Antibody changes at the interface with an HPr family phosphocarrier protein

The target is an HPr family phosphocarrier protein from Robinsoniella.

Target sequence: MNRGMKINLNEVSKAQEFVKLCSTYEDDVNVYSGRYILDGKSIIGIFSADLSQTVQAEILTPDKAVADDFYTKISKYGVK

Starting antibody Fv, with heavy (H:) and light (L:) chains each numbered sequentially and target residues left unprefixed: VH: EVQLQQSGAELVKPGASVKLSCKASGYTFTGYRMHWVKQRPGQGLEWIGLINTDSGRTYYNEKFKTRATLTVDKSSSTAYMQLSSLTSEDSAVYYCARLPLITEGGYLDVWGTGTTVTVSS VL: QIVLTQSPALMAASPGEKVTITCSVSSSVSNSFLHWYQQKSETSPKPWIYGDDKLASGVPIRFSGSGSGTSYSLTISSLEAEDAATYYCQQNDGYLATFGGGTKLEIK

In silico complex, binder last:
Amino acid sequence: MNRGMKINLNEVSKAQEFVKLCSTYEDDVNVYSGRYILDGKSIIGIFSADLSQTVQAEILTPDKAVADDFYTKISKYGVK
Amino acid sequence: EVQLQQSGAELVKPGASVKLSCKASGYTFTGYRMHWVKQRPGQGLEWIGLINTDSGRTYYNEKFKTRATLTVDKSSSTAYMQLSSLTSEDSAVYYCARLPLITEGGYLDVWGTGTTVTVSS
Amino acid sequence: QIVLTQSPALMAASPGEKVTITCSVSSSVSNSFLHWYQQKSETSPKPWIYGDDKLASGVPIRFSGSGSGTSYSLTISSLEAEDAATYYCQQNDGYLATFGGGTKLEIK
């Protein structure tokens, strides 16, 4: 599965910060974790995942400007 | 048992609005997205749109986005579709169907029994 | 806007025959998001094949799916009377979903 941006949310503070960021967008954010699609706006949903593994985050939006803004802001969680 | 119970048949006049309900039971309502599908008599399935039952975010087929409104009531685990400015072309069976959030097997796994809407003068 | 075109729209076949139904997709989609539903008269659609080639619960093994990118098919290796139905392909790659126009399969 190659959707959105690969990110690490392997610390509680990163996951909390990420959920807050997603919640600032009207558009939904999918977080692909193995076989599951998690809601990027749900703290309970995100903590249900194995966060020791890389996940992929995708914003579901037809607006390129919104997508570019989102991916710029989550790049700080990017895989190096 | 997972069920989607849809509201009863509607007989309405052209130009009116209708609000259909889809009550979910047997599962965590906010863990699945809800889709709505139209089927005219003898015709195929036509996707209307979906709603994220947790956030309330909606996505519509362009054909319906000016007349259809999807909403949810989380406290009653009920999804709604309102369709306005009805014409005879809106006479159809309307289904709700849920989508699990999984990468493999993310298909519409449970469908409601459908609500028949008949638009006639 | 992704359009799914099913072929044929209507067909009839005899018990025991091999049947193939096709679904052409206007833009490439991931196999994981291409699904098939079976619908019989006056009933809700039932999940049938998901993620291109996986059978939903209770679906007989005479059914199979295959395809990739823009071309997908549903095959019945040996048609049985209870297979008479309309079959729809569907894609939900992204935040939009679309259905094919359906293939009505009748028994001779």

All structures and binding outcomes here are predicted, and none has been measured.

The first mutant combines H:T103A in CDR-H3 with L:Y95H in CDR-L3, and predicted affinity falls. In the starting design, H:T103 packs against M1 and R35 and hydrogen-bonds to the R35 backbone, while L:Y95 rests on the loop residues L60, T61 and P62. The mutant has no reliable pose. Both replacements offer less surface for packing, but either could be responsible.

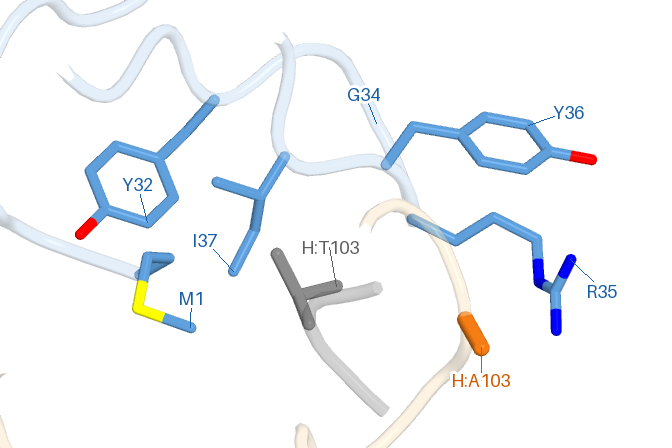
H:T103A overlaid on the earlier pose near M1, R35 and I37, with the old side chain gray, the new one orange and target residues blue. Dashes in these pictures mark polar contacts in a single prediction; the description keeps to bonds found in a majority of the models.

With H:S55D in CDR-H2, predicted binding is sharply reduced. The serine donates a hydrogen bond to D28, and the mutant cannot be placed with confidence. Aspartate probably trades that bond for repulsion between two acids.

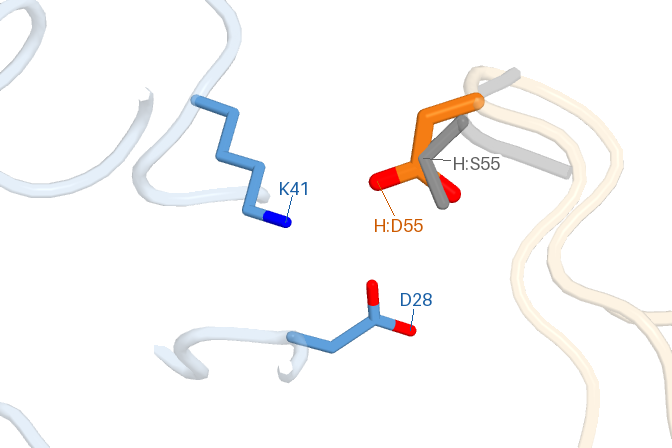
H:S55D overlaid on the earlier pose, with D28 and K41.

Next door, H:D54P is disfavored by the calculation. H:D54 sits close to the like charge of D39, yet removing the acid this way leaves the pose uncertain. Proline also restricts the backbone and lacks an amide hydrogen, which may not suit this loop.

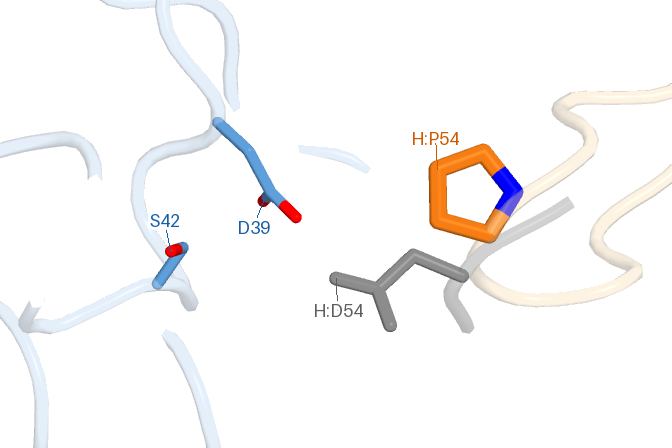
H:D54P with D39 and S42.

H:D54E, at the same position, gives much higher predicted affinity and becomes the baseline. Glutamate makes no persistent target contact, so the close approach to D39 is gone. The charge is the same, but the longer side chain can presumably hold it farther away without constraining the backbone.

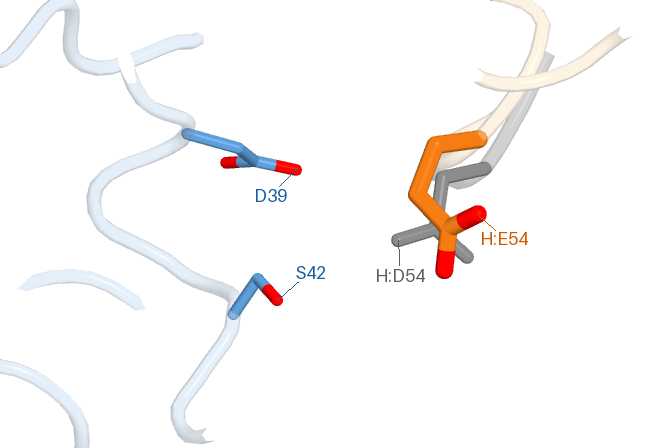
H:D54E with D39 and S42.

In CDR-H1, H:R33P is far inferior by the score. The arginine hydrogen-bonds to N30 on a target strand, and no dependable pose emerges without it. Proline cannot donate that bond and may distort the loop as well.

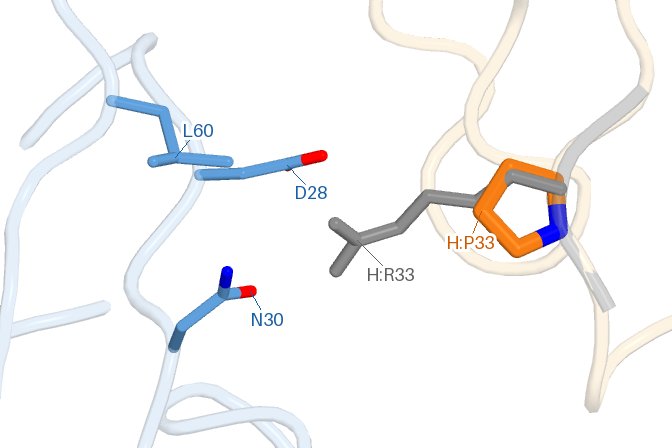
H:R33P overlaid on the earlier pose, with D28, N30 and L60.

Pairing H:Y59E in CDR-H2 with H:T103I makes predicted affinity fall steeply. H:Y59 lies against L60 and hydrogen-bonds to the backbones of D28 and L60, whereas H:T103 only grazes R35, Y36 and I37 in this baseline. The mutant's placement is unresolved. Swapping a well-connected ring for an acid near D28 looks the likelier cause, though the two changes are not separated.

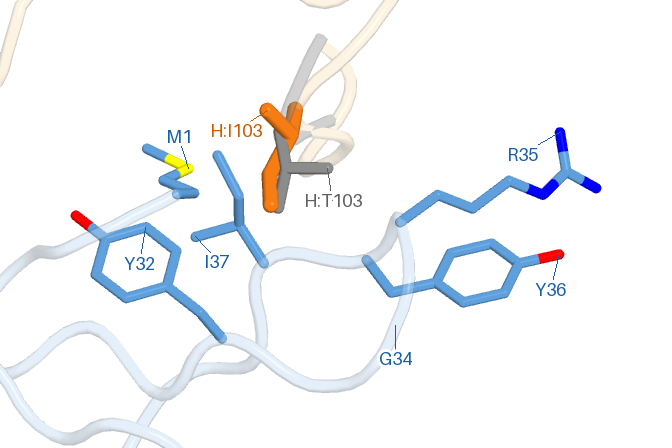
H:T103I with R35, Y36, I37 and their neighbors.

The CDR-H3 change H:L101Y is strongly disfavored by the calculation. Leucine just brushes I37, while tyrosine lies against D39. Elsewhere, H:E104 gains packing with R35, and L:D93 with M1. The added contacts do not explain the loss, though a bulky ring may fit poorly beside the acid.

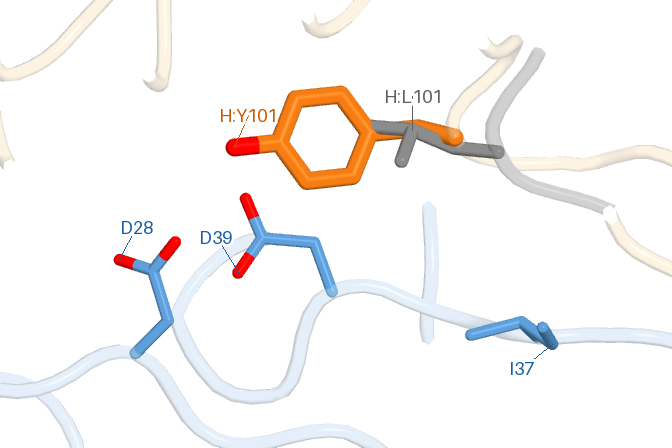
H:L101Y with D28, I37 and D39, the old binder overlaid on the new pose.

Further along CDR-H3, H:G105A improves predicted binding and joins H:D54E in the baseline. Glycine has no lasting contact, but alanine packs against R35. H:I102 also gains a backbone-to-backbone hydrogen bond with I37, and H:R57 bonds to the E26 backbone. The methyl group plausibly adds a little surface while steadying the loop against the target strand.

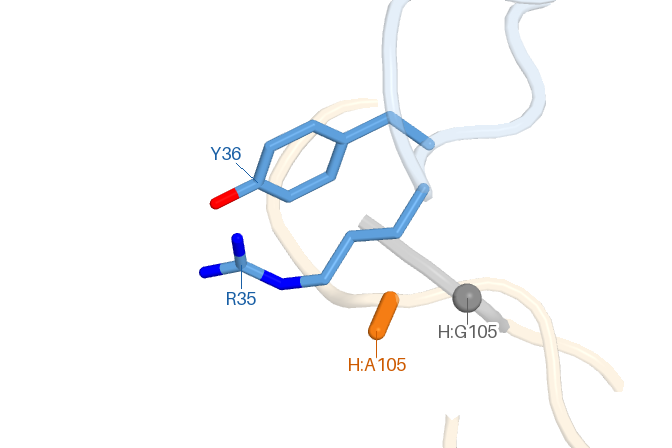
H:G105A with R35 and Y36, the old binder overlaid on the new pose.

For L:S32G in CDR-L1 together with L:G94P in CDR-L3, predicted affinity is much lower. L:S32 loses its packing on R35 on becoming glycine. L:G94 only skims R3, Y32 and E58, whereas proline settles against E58 and L60.

The heavy chain contacts rearrange too. H:R57 loses its hydrogen bond and salt bridge to E26, H:Y59 trades a bond to D28 for one to the L60 backbone, and salt bridges form from H:R33 to D28 and from H:E104 to R35. Both changes alter backbone flexibility, and neither can be singled out.

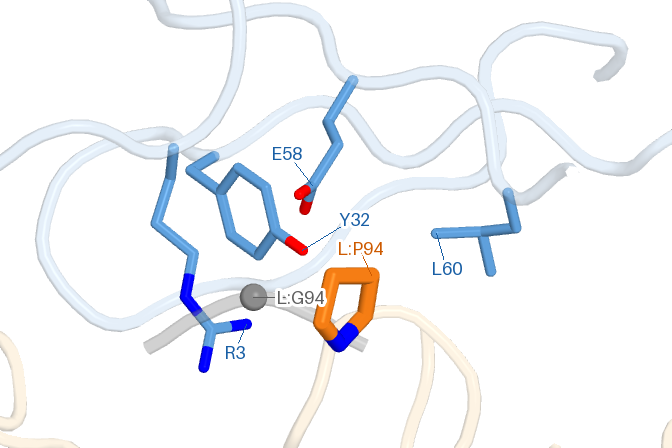
L:G94P with R3, Y32, E58 and L60.

Predicted binding is greatly reduced by H:P100V in CDR-H3. The proline makes only glancing contact with I37, yet the valine mutant has no trustworthy pose. This suggests that the proline's job is to shape the loop.

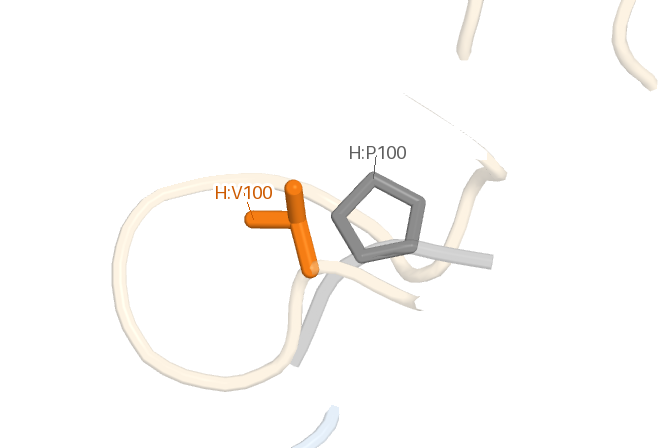
H:P100V, with no target residue close enough to be drawn.

L:F33Y in CDR-L1 comes out far inferior by the score. Phenylalanine packs among R3, Y32, R35 and I37. Tyrosine keeps three of these and hydrogen-bonds to the G34 backbone, but loses R35. H:R57 again lets go of E26, H:Y59 switches its bond to L60, and H:R33 pairs with D28. Fitting the hydroxyl may shift the ring at a cost the new bond does not repay.

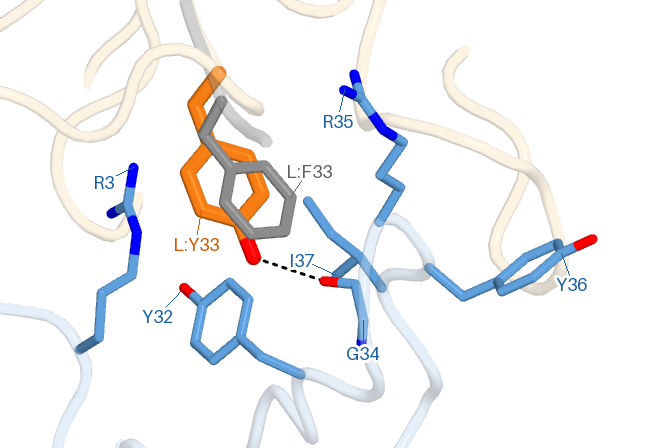
L:F33Y with R3, Y32, G34, R35 and I37.

With H:L101F, predicted affinity drops a long way. Leucine packs against I37 in this baseline, while phenylalanine lies on D39 and makes a backbone hydrogen bond with L38. The same rearrangement of H:R33, H:R57 and H:Y59 appears. Since both aromatic replacements end up at D39, ring size or shape is a likelier problem than tyrosine's hydroxyl.

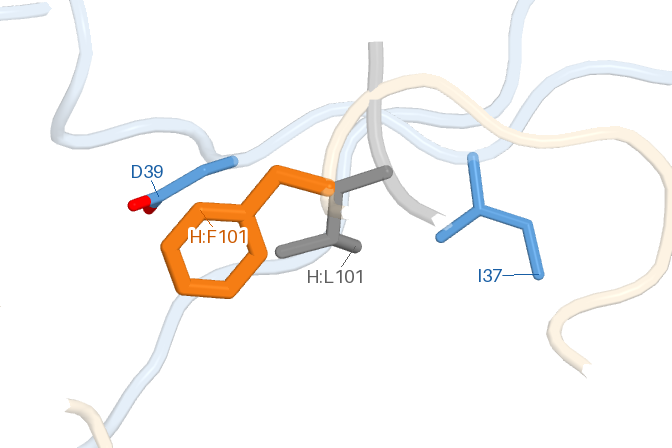
H:L101F with I37 and D39.

Combining H:E54K with L:N31F in CDR-L1 is favored by the calculation, and this mutant becomes the baseline, retaining H:G105A. Neither old residue holds a steady contact. Now H:K54 forms a salt bridge with D39, and L:F31 packs against the strand residues Y32 and Q56. Both make chemical sense, one pairing opposite charges and the other covering an aromatic surface, but their contributions cannot be divided.

The pose shifts, and H:T103 gains a backbone hydrogen bond with I37. The familiar rearrangement of H:R33, H:R57 and H:Y59 occurs here too, so it cannot by itself account for the earlier losses.

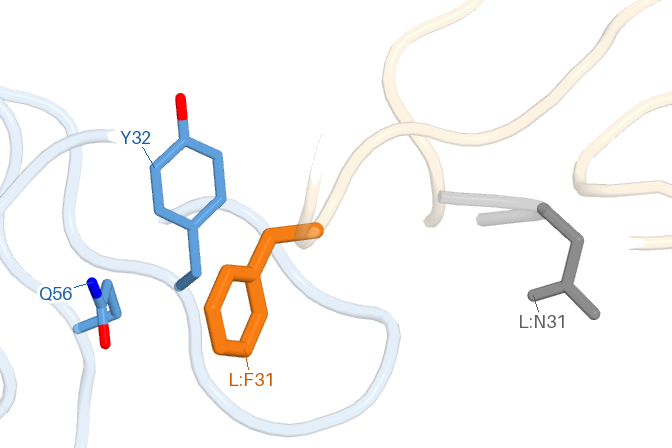
L:N31F with Y32 and Q56, the old binder overlaid on the new pose.

L:K54N in CDR-L2 leaves predicted binding essentially unchanged, and the baseline keeps lysine. The lysine packs against R35, which the shorter asparagine hardly reaches. That contact seems to be worth little, perhaps because it brings two positive charges together.

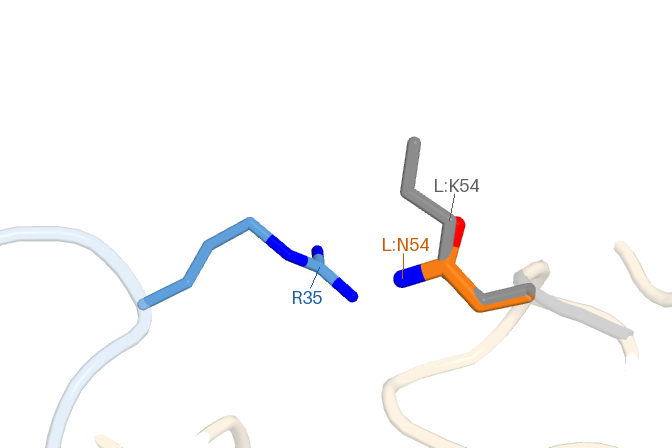
L:K54N with R35.

Predicted affinity is lower for H:T103R. Arginine preserves the backbone hydrogen bond with I37 but loses threonine's packing on it. New packing of H:R33 on D28, H:I102 on G45 and H:E104 on R35 does not compensate. A compact, branched side chain probably suits I37 better than a long, charged one.

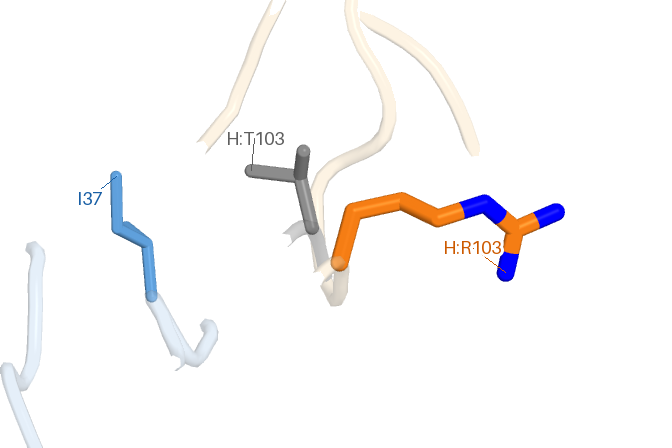
H:T103R with I37.

The neighboring change H:E104D is about level by the score and is not carried forward. Glutamate makes a salt bridge with R35 and packs against Y36. Aspartate does both and also packs on R35, so the shorter acid apparently reaches well enough.

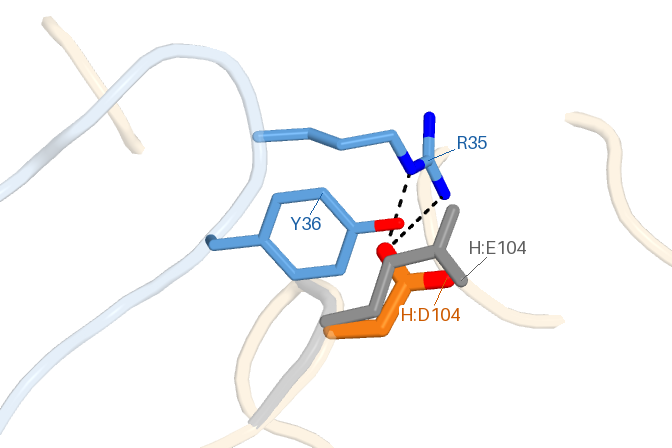
H:E104D with R35 and Y36.

H:E104S likewise leaves predicted affinity about where it is, and the baseline stands. Serine gives up the R35 salt bridge and the Y36 packing but makes a backbone hydrogen bond with I37. Meanwhile L:D53 forms its own salt bridge with R35, which may explain why the acid can be spared.

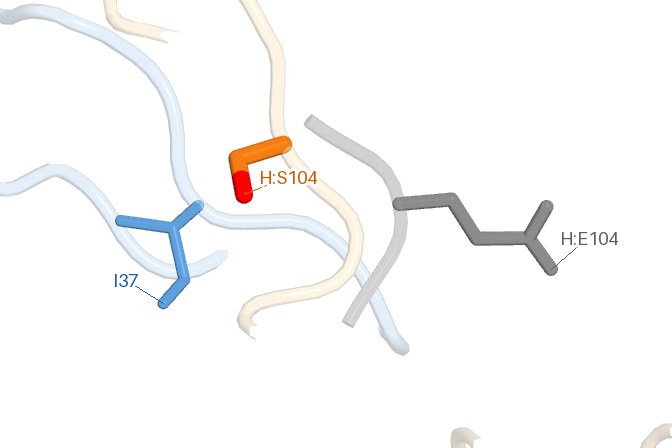
H:E104S with I37, the old binder overlaid on the new pose.

The best design overall carries H:D54K (reached through glutamate), H:G105A and L:N31F. Its predicted affinity is far higher than the starting design's, and its interface is modelled with confidence.

Final sequence: VH: EVQLQQSGAELVKPGASVKLSCKASGYTFTGYRMHWVKQRPGQGLEWIGLINTKSGRTYYNEKFKTRATLTVDKSSSTAYMQLSSLTSEDSAVYYCARLPLITEAGYLDVWGTGTTVTVSS VL: QIVLTQSPALMAASPGEKVTITCSVSSSVSFSFLHWYQQKSETSPKPWIYGDDKLASGVPIRFSGSGSGTSYSLTISSLEAEDAATYYCQQNDGYLATFGGGTKLEIK

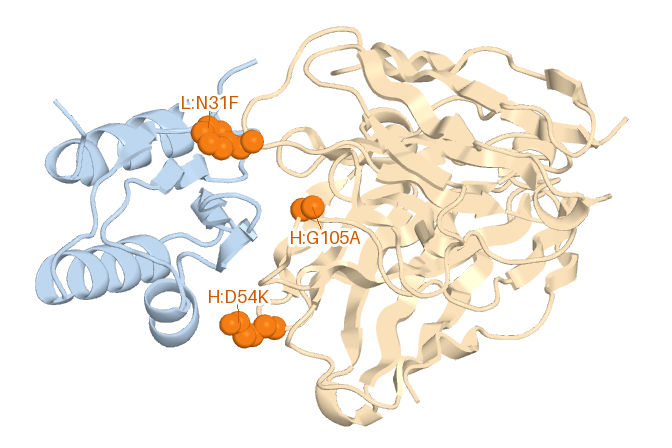
The whole final complex, with the target pale blue, the binder pale orange and the side chains that differ from the start as orange spheres.

Against this target, the predictions favor positive charges and hydrogen-bond donors facing the acidic residues. H:R33 engages D28 and N30, H:N52 bonds to D28, H:R57 pairs with D27, and H:K54 pairs with D39. Aspartate at H:54 or H:55 is disfavored, as is proline at H:33 or H:54.

Along R35 to L38, they favor a CDR-H3 that makes backbone hydrogen bonds and packs with modest side chains: H:I102, H:T103 and H:A105, supported by H:P100 and H:L101. Aromatics at H:101, valine at H:100 and arginine at H:103 all lower predicted affinity. H:104 accepts either acid or serine, with R35 finding an acidic partner in each case, and L:54 tolerates asparagine.

Aromatic rings carry much of the remaining modelled interface, with H:Y59 and L:Y95 around L60, L:F31 on Y32 and Q56, and L:F33 on R35, while L:D93 pairs with R3. The evidence for H:Y59, L:Y95, L:F31 and H:K54 comes from paired changes and is less certain. At L:33 the calculation clearly prefers phenylalanine to tyrosine, so an extra hydrogen bond is no reason on its own to keep a change.